The starting design is a 124-residue nanobody directed at large ribosomal subunit protein uL22 from Rickettsia bellii.

Target sequence: MVQENKNFATAKAKSIRVSPRKLNLVAAFIRNMKVSEALVQLTFSPKRISKVVKACLQSAVANAENNLGLDIDRLVITNATVGKALVMKRVMPRAKGRATRINKFFSNLYITVTEKEDN

Starting nanobody: QVQLQESGGGLVQAGGSLRLSCTTSGFLGDDDVLSWFRQAPGEEREFVGEIYIFTGGTRYADSVKGRFTISRDNAKNTFYLQMNSLKTEDTAVYYCARRRVYRQSYSEENFDPWGQGTQVTVSS

Co-folded model of the target and the binder:
């Protein structure tokens, strides 16, 4: 396929078992950050959610490098957005014949990295 | 209705270190960011750095990166700005302020509350 003339690449992660609100707290943190810095911060973050975000970011970086030949050292995260995905409604049995309804939230994550023209 | 109060400012020689504190009157939530700004006489307020409550992650202005470090003491609802290798250009009134994580602009209106500020003076 002929390489297009663009300076950004995207990746998405679907059906992440995390609420959209909590996922967005991590997404907002990395928004507008240099990719190199974001990878370090996500690696050392104590939140398990950060591993999922790191994986999606790495996919966007791989797309940028492998498909478009962009310079990794000049990539900035220009978009990090969260979408609501499936909500699984489940019933958990309880003592004394009661049942409790619980919701299991799934989220989608979209990351765009853009090569900065400041060289 | 969180309130912020800075302390720890003072006079220090160039090359020295100083630690500022920002004490909160209540807990900041997961959707909060604690930011540090500074303002030299006759200049606009300048972003220094910030800490995201949920992730514990930090961001810094290029002018202070590598010299300043932000940390948190969860037991005391206290945030610190450790300033090393101070320069005369770091002389300013330093403020801490809270914004919501969803407010990405550093416009002053996005921060509520602001602390009252603490003076840092770096002599040559």
């Amino acid at each position: 396929m002929v390489q297009e003339n663009k300076n950004f690449a995207t990746a998405k992660a679907k059906s992440i078992r995390v609420s959209p609100r909590k996922l967005n707290l991590v997404a907002a943190f990395i928004r507008n950050m240099k990719v190199s810095e974001a990878l370090v911060q996500l690696t050392f973050s104590p939140k398990r959610i950060s591993k999922v975000v790191k994986a999606c970011l790495q996919s966007a970086v791989a797309n940028a490098e492998n498909n478009l030949g962009l310079d990794i050292d000049r990539l900035v995260i220009t978009n990090a957005t969260v979408g609501k995905a499936l909500v699984m409604k489940r019933v958990m049995p309880r003592a004394k014949g009661r049942a409790t309804r619980i919701n299991k939230f799934f989220s989608n994550l979209y990351i765009t990295v853009t090569e900065k023209e400041d060289n | 209705q969180v309130q912020l109060q800075e302390s720890g400012g003072g006079l220090v020689q160039a090359g020295g270190s100083l630690r500022l504190s920002c004490t909160t009157s209540g807990f900041l939530g997961d959707d909060d960011v604690l930011s540090w700004f500074r303002q030299a006489p006759g200049e606009e307020r300048e972003f220094v750095g910030e800490i995201y409550i949920f992730t514990g992650g930090t961001r810094y202005a290029d002018s202070v990166k590598g010299r300043f470090t932000i940390s948190r003491d969860n037991a005391k609802n206290t945030f610190y700005l450790q300033m090393n290798s101070l320069k005369t250009e770091d002389t300013a009134v330093y403020y801490c302020a809270r914004r919501r994580v969803y407010r990405q602009s550093y416009s002053e209106e996005n921060f509520d509350p602001w602390g009252q500020g603490t003076q840092v003076t770096v002599s040559s």

Residues are numbered sequentially along each chain, not by an antibody scheme. All structures and outcomes here are computed, not measured.

The nanobody meets a largely helical surface, mostly through CDR2. Its Phe54 lies among target Lys22, Leu25, Val26, Lys47 and Ile49, while its Tyr52 and Thr55 rest against target Phe29. Binder Thr58 and Arg59 supply hydrogen bonds, and framework Lys65 forms a salt bridge with target Glu37. Each candidate is made from the parent, the best design so far.

## Candidate 1: R59D

The predicted effect of R59D is far poorer target engagement. In the parent, Arg59 hydrogen-bonds to the target backbone at Phe29 and Arg31 and leans on target Met33. Aspartate is shorter and cannot donate those bonds, which may be why no reliable pose emerges.

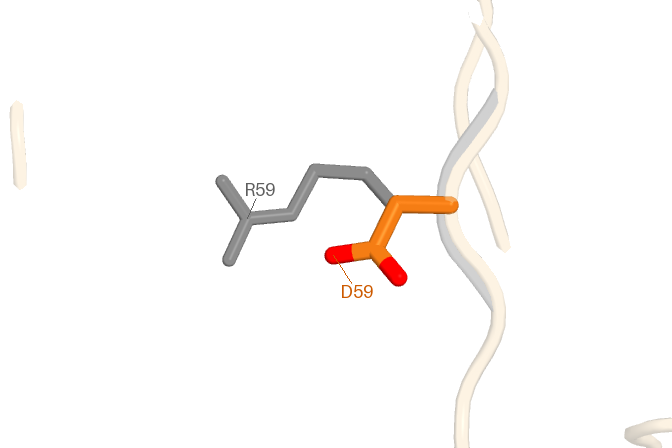
R59D with the parent overlaid on the new pose, old side chain gray and new orange; target residues, blue in close-ups, are too distant to appear. Throughout, dashed lines are the polar contacts of just the one model drawn; the description keeps to bonds found in a majority of the models.

## Candidate 2: Y52H

As a variant of the parent, Y52H is predicted to be a weaker binder, though with some doubt. Histidine keeps the contact with target Phe29 and adds a hydrogen bond to the target's Leu25 backbone. However, binder Thr55 leaves target Val26 and Phe29, and binder Arg59 loses its bond to the Phe29 backbone, possibly outweighing the gains.

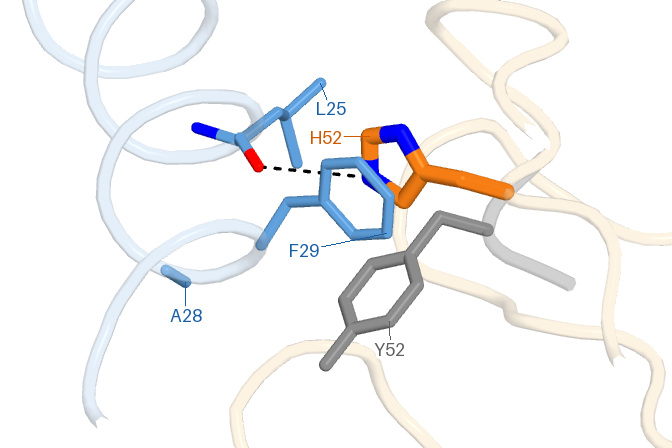
Y52H beside target Leu25, Ala28 and Phe29.

## Candidate 3: D30I

The CDR1 mutation D30I gives what is probably a looser binder in the model. Aspartate only grazes target Leu25, whereas isoleucine lies against both it and target Arg21. The salt bridge from binder Lys65 disappears, however, and may be worth more than the added nonpolar contact.

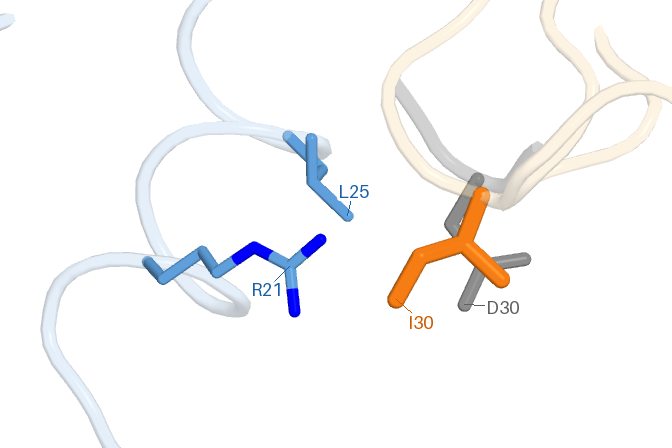
D30I with target Arg21 and Leu25.

## Candidate 4: T58G

T58G leaves predicted binding about where it was, and the parent stays. Binder position 58 hydrogen-bonds to target Gln41 through its backbone, which glycine does too. The threonine side chain therefore seems to contribute little.

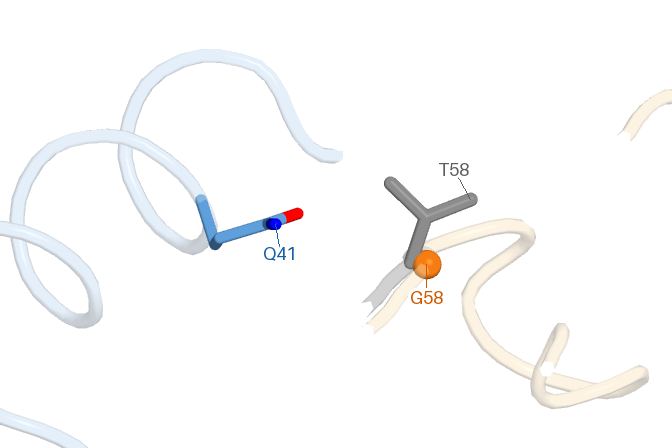
T58G next to target Gln41.

## Candidate 5: G57W

Relative to the parent, G57W greatly weakens the predicted association. Gly57, in CDR2, just brushes target Phe29 and Gln41, and with tryptophan there the nanobody cannot be placed with confidence. The indole may be too large for the space available.

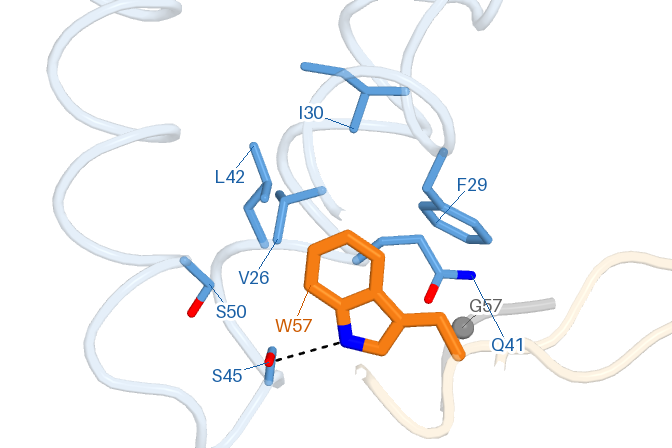
G57W amid target Val26, Phe29, Gln41, Leu42 and Ser45.

## Candidate 6: Y52W, R59L, Q104I

Together, Y52W, R59L and Q104I reduce predicted target engagement. Binder Trp52 extends from target Phe29 to Ala28, while Ile104 in CDR3 gives up glutamine's faint contacts. Binder Leu59 touches target Phe29 but cannot make arginine's hydrogen bonds, and the Lys65 salt bridge also goes. Losing these polar links is a plausible cause, though no mutation is isolated.

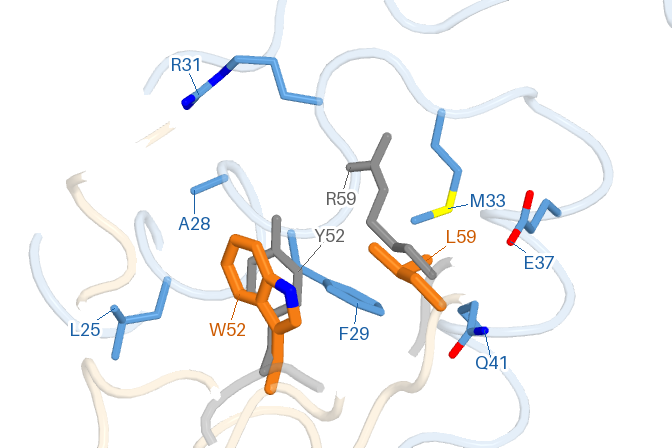
R59L and Y52W with target Ala28, Phe29, Arg31 and Met33.

## Candidate 7: Y52W, G57N, R59M

The variant carrying Y52W, G57N and R59M is predicted to be a far weaker binder. Yet its Trp52 again reaches target Ala28, and its Asn57 meets target Phe29, Gln41 and Ser45, hydrogen-bonding to Gln41. Its Met59 keeps the contact with target Met33 but lacks arginine's hydrogen bonds, and the Lys65 salt bridge is again absent. The new contacts apparently cannot replace those lost.

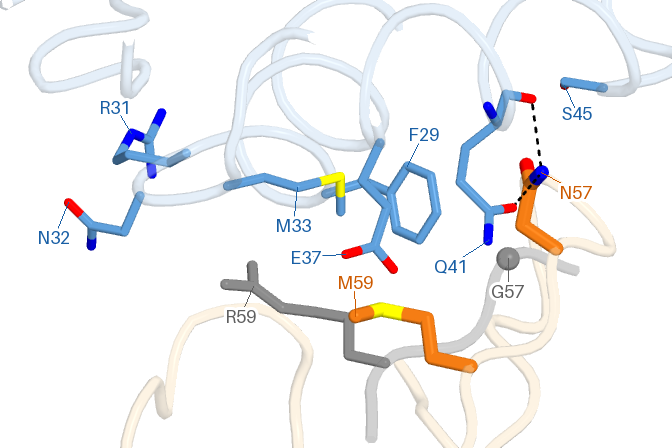
R59M and G57N near target Phe29, Met33, Gln41 and Ser45.

## Candidate 8: Y52L

Y52L yields a tighter binder in the model and becomes the parent. Like tyrosine, leucine rests on target Phe29, and binder Val33 and Glu50 now join it there, although binder Thr55 loses its hold on target Val26 and Phe29. A smaller aliphatic side chain may let its neighbours close around the target's ring.

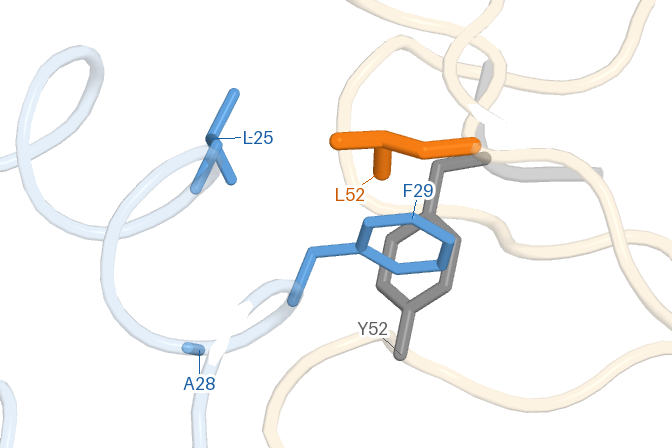
Y52L beside target Leu25, Ala28 and Phe29.

## Candidate 9: F54Y

F54Y moves predicted binding little either way and is not kept. The ring still meets target Lys22, Leu25, Val26 and Lys47, but no longer Ile49. Elsewhere, binder Asp30 gains a salt bridge with target Lys22, while binder Gln104 loses a hydrogen bond to the target's Ala28 backbone. The hydroxyl seems tolerated without net benefit.

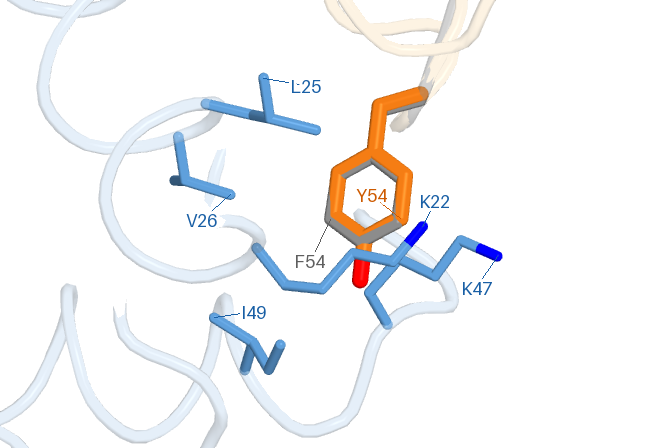
F54Y among target Lys22, Leu25, Val26, Lys47 and Ile49.

## Candidate 10: D30L, L52F, T58F

Relative to the parent, D30L, L52F and T58F slightly weaken the predicted association. Binder Leu30 only skims target Leu25, and binder Phe58 keeps the backbone bond to target Gln41 while adding packing there. With phenylalanine at 52, binder Val33 and Glu50 leave target Phe29 and Thr55 returns. This resembles the starting arrangement, suggesting that an aromatic ring here keeps those neighbours away.

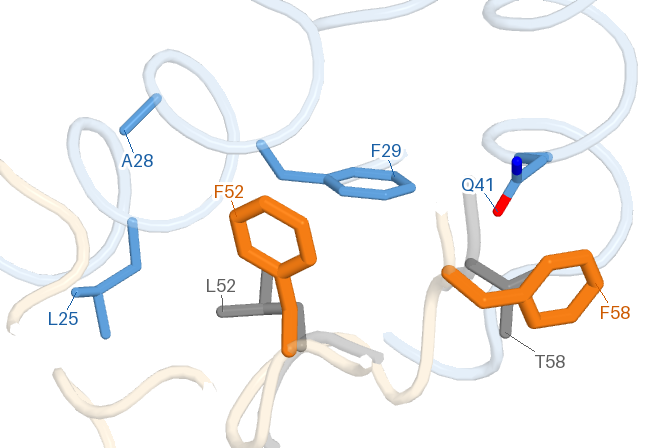
T58F and L52F with target Leu25, Ala28, Phe29 and Gln41.

## Candidate 11: V33Y, F54V, T58V

The combined effect of V33Y, F54V and T58V is a steep fall in predicted engagement, with no dependable pose. Valine at 54 probably cannot span the patch that phenylalanine covers, and tyrosine at 33 may crowd target Phe29. Their separate effects, and that of T58V, are unknown.

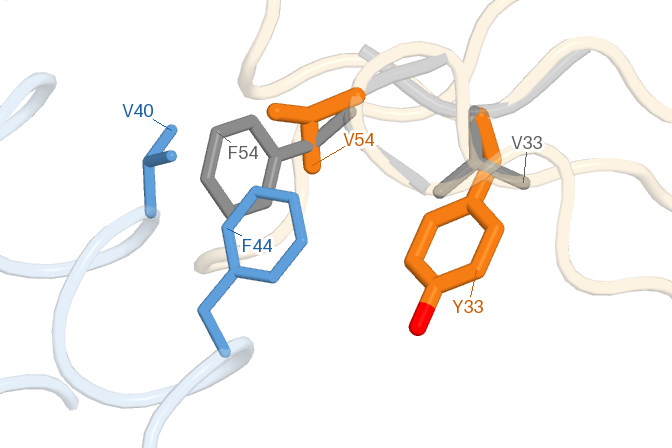
F54V and V33Y with target Val40 and Phe44, the parent overlaid on the new pose.

## Candidate 12: D30F, V33I, Q104W

With D30F, V33I and Q104W, the nanobody is expected to be a much weaker binder. In the parent, Asp30 grazes target Leu25, Val33 meets target Phe29, and Gln104 bonds to the target's Ala28 backbone. All three side chains grow, so crowding is possible, but the pose is too uncertain to show a cause.

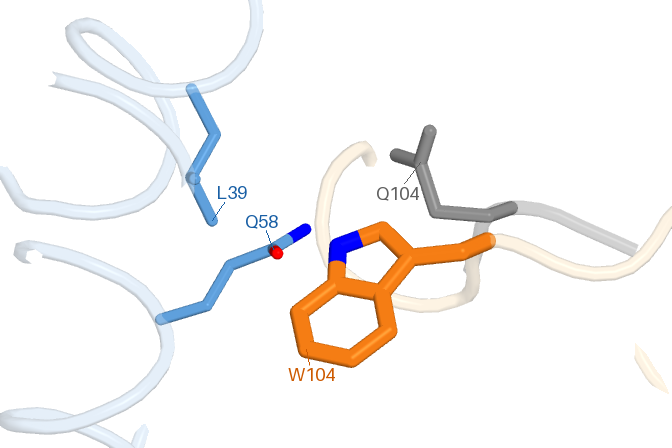
Q104W with target Leu39 and Gln58, the parent overlaid on the new pose.

## Candidate 13: G57I, Y102F

Pairing G57I with Y102F produces a slightly tighter binder in the model, and both are carried forward. Binder Ile57 settles against target Phe29 and Gln41, which glycine hardly reaches. In CDR3, Phe102 spreads from target Leu25 to Asn24 and Ala28, and the backbone of framework Tyr60 gains a hydrogen bond to target Glu37. Broader nonpolar contact from either mutation could explain the gain.

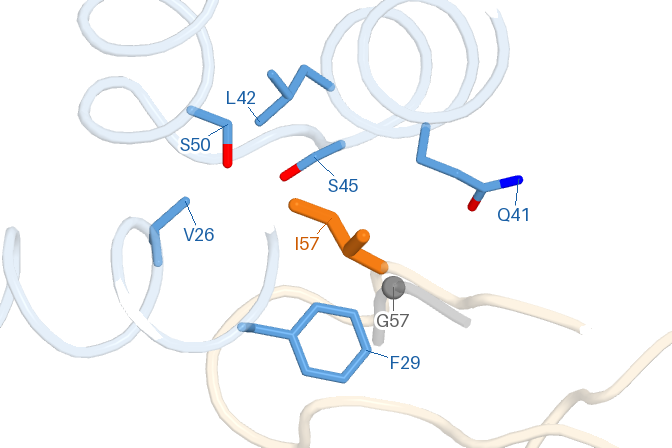
G57I amid target Val26, Phe29, Gln41, Leu42 and Ser45.

## Candidate 14: E50S

E50S leaves computed binding essentially unchanged, so glutamate stays. The shorter serine nearly loses touch with target Phe29. Binder Leu52 gains a contact with target Val26, while binder Val101 leaves target Leu25 and Ala28. Glutamate's contact appears dispensable.

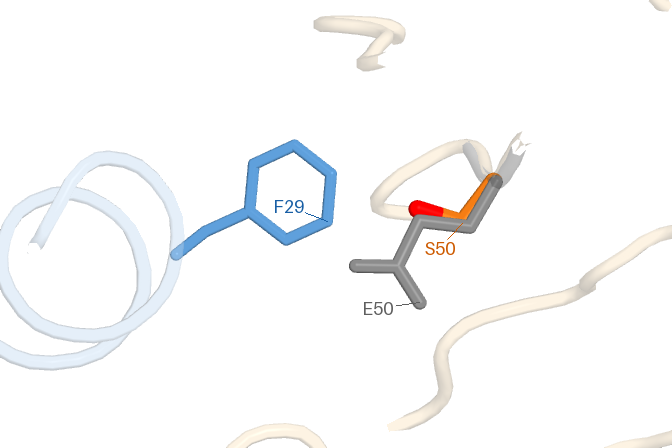
E50S next to target Phe29.

## Candidate 15: D30V, L52Y, R99M

Compared with the parent, D30V, L52Y and R99M sharply weaken the predicted association, leaving no trustworthy pose. The parent's Asp30 and Arg99 make only glancing contact with target Leu25 and Phe29, respectively. Restoring tyrosine at 52 undoes an earlier gain beside that same Phe29, but need not account for the whole drop.

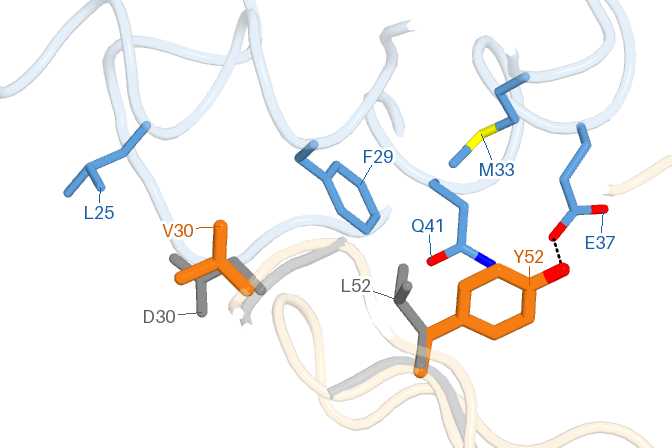
L52Y and D30V with target Leu25, Phe29, Met33, Glu37 and Gln41, the parent overlaid on the new pose.

## Candidate 16: T58A, R100N, R103Y

Together, T58A, R100N and R103Y slightly improve predicted engagement and are kept. Binder Ala58 loses threonine's side-chain hydrogen bond to target Gln41 but retains the backbone one. CDR3 positions 100 and 103 have no lasting target contact before or after, so the contacts do not explain the gain.

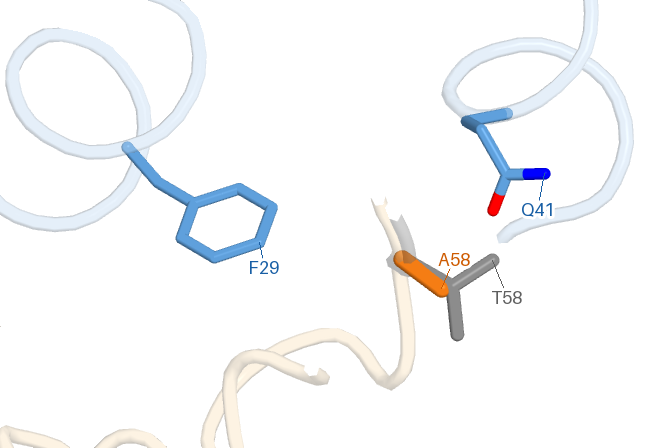
T58A with target Phe29 and Gln41.

## What the target asks of a binder

The best design is candidate 16, which carries Y52L, G57I, T58A, R100N, Y102F and R103Y. It is predicted to bind far better than the starting nanobody, through a confidently modelled interface.

Final nanobody: QVQLQESGGGLVQAGGSLRLSCTTSGFLGDDDVLSWFRQAPGEEREFVGEILIFTGIARYADSVKGRFTISRDNAKNTFYLQMNSLKTEDTAVYYCARRNVFYQSYSEENFDPWGQGTQVTVSS

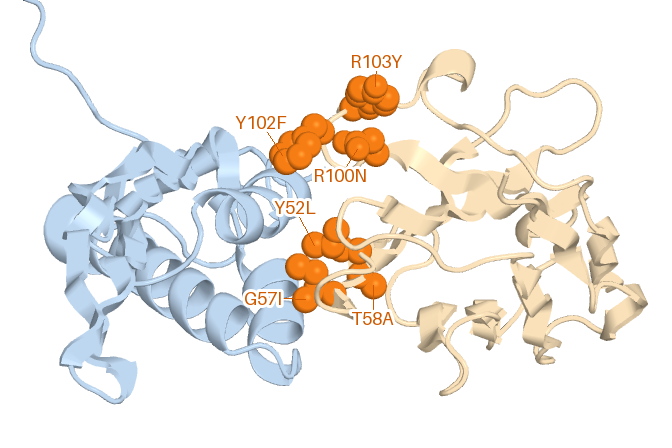
The final complex, with the target pale blue, the binder pale orange and side chains that differ from the start as orange spheres.

The predictions favor surrounding target Phe29 with moderately sized aliphatic side chains, here binder Val33, Leu52, Ile57 and Val101. Of these, only leucine at 52 shows its benefit in isolation. Aromatic rings suit the patch around target Leu25, with phenylalanine or tyrosine at binder position 54 and phenylalanine at 102.

They also favor keeping the polar anchors: binder Arg59 donating hydrogen bonds to the target backbone at Phe29, Arg31 and Asn32, and binder Lys65 pairing with target Glu37. Binder position 58 holds target Gln41 through its backbone, so a small residue suffices.

The predictions argue against replacing the binder's Arg59, placing tryptophan at 57 or returning to an aromatic residue at 52. No candidate with a hydrophobic residue at 30 improves on its parent, and enlarging Val33 or shrinking Phe54 looks risky, although those last changes are seen only in combinations.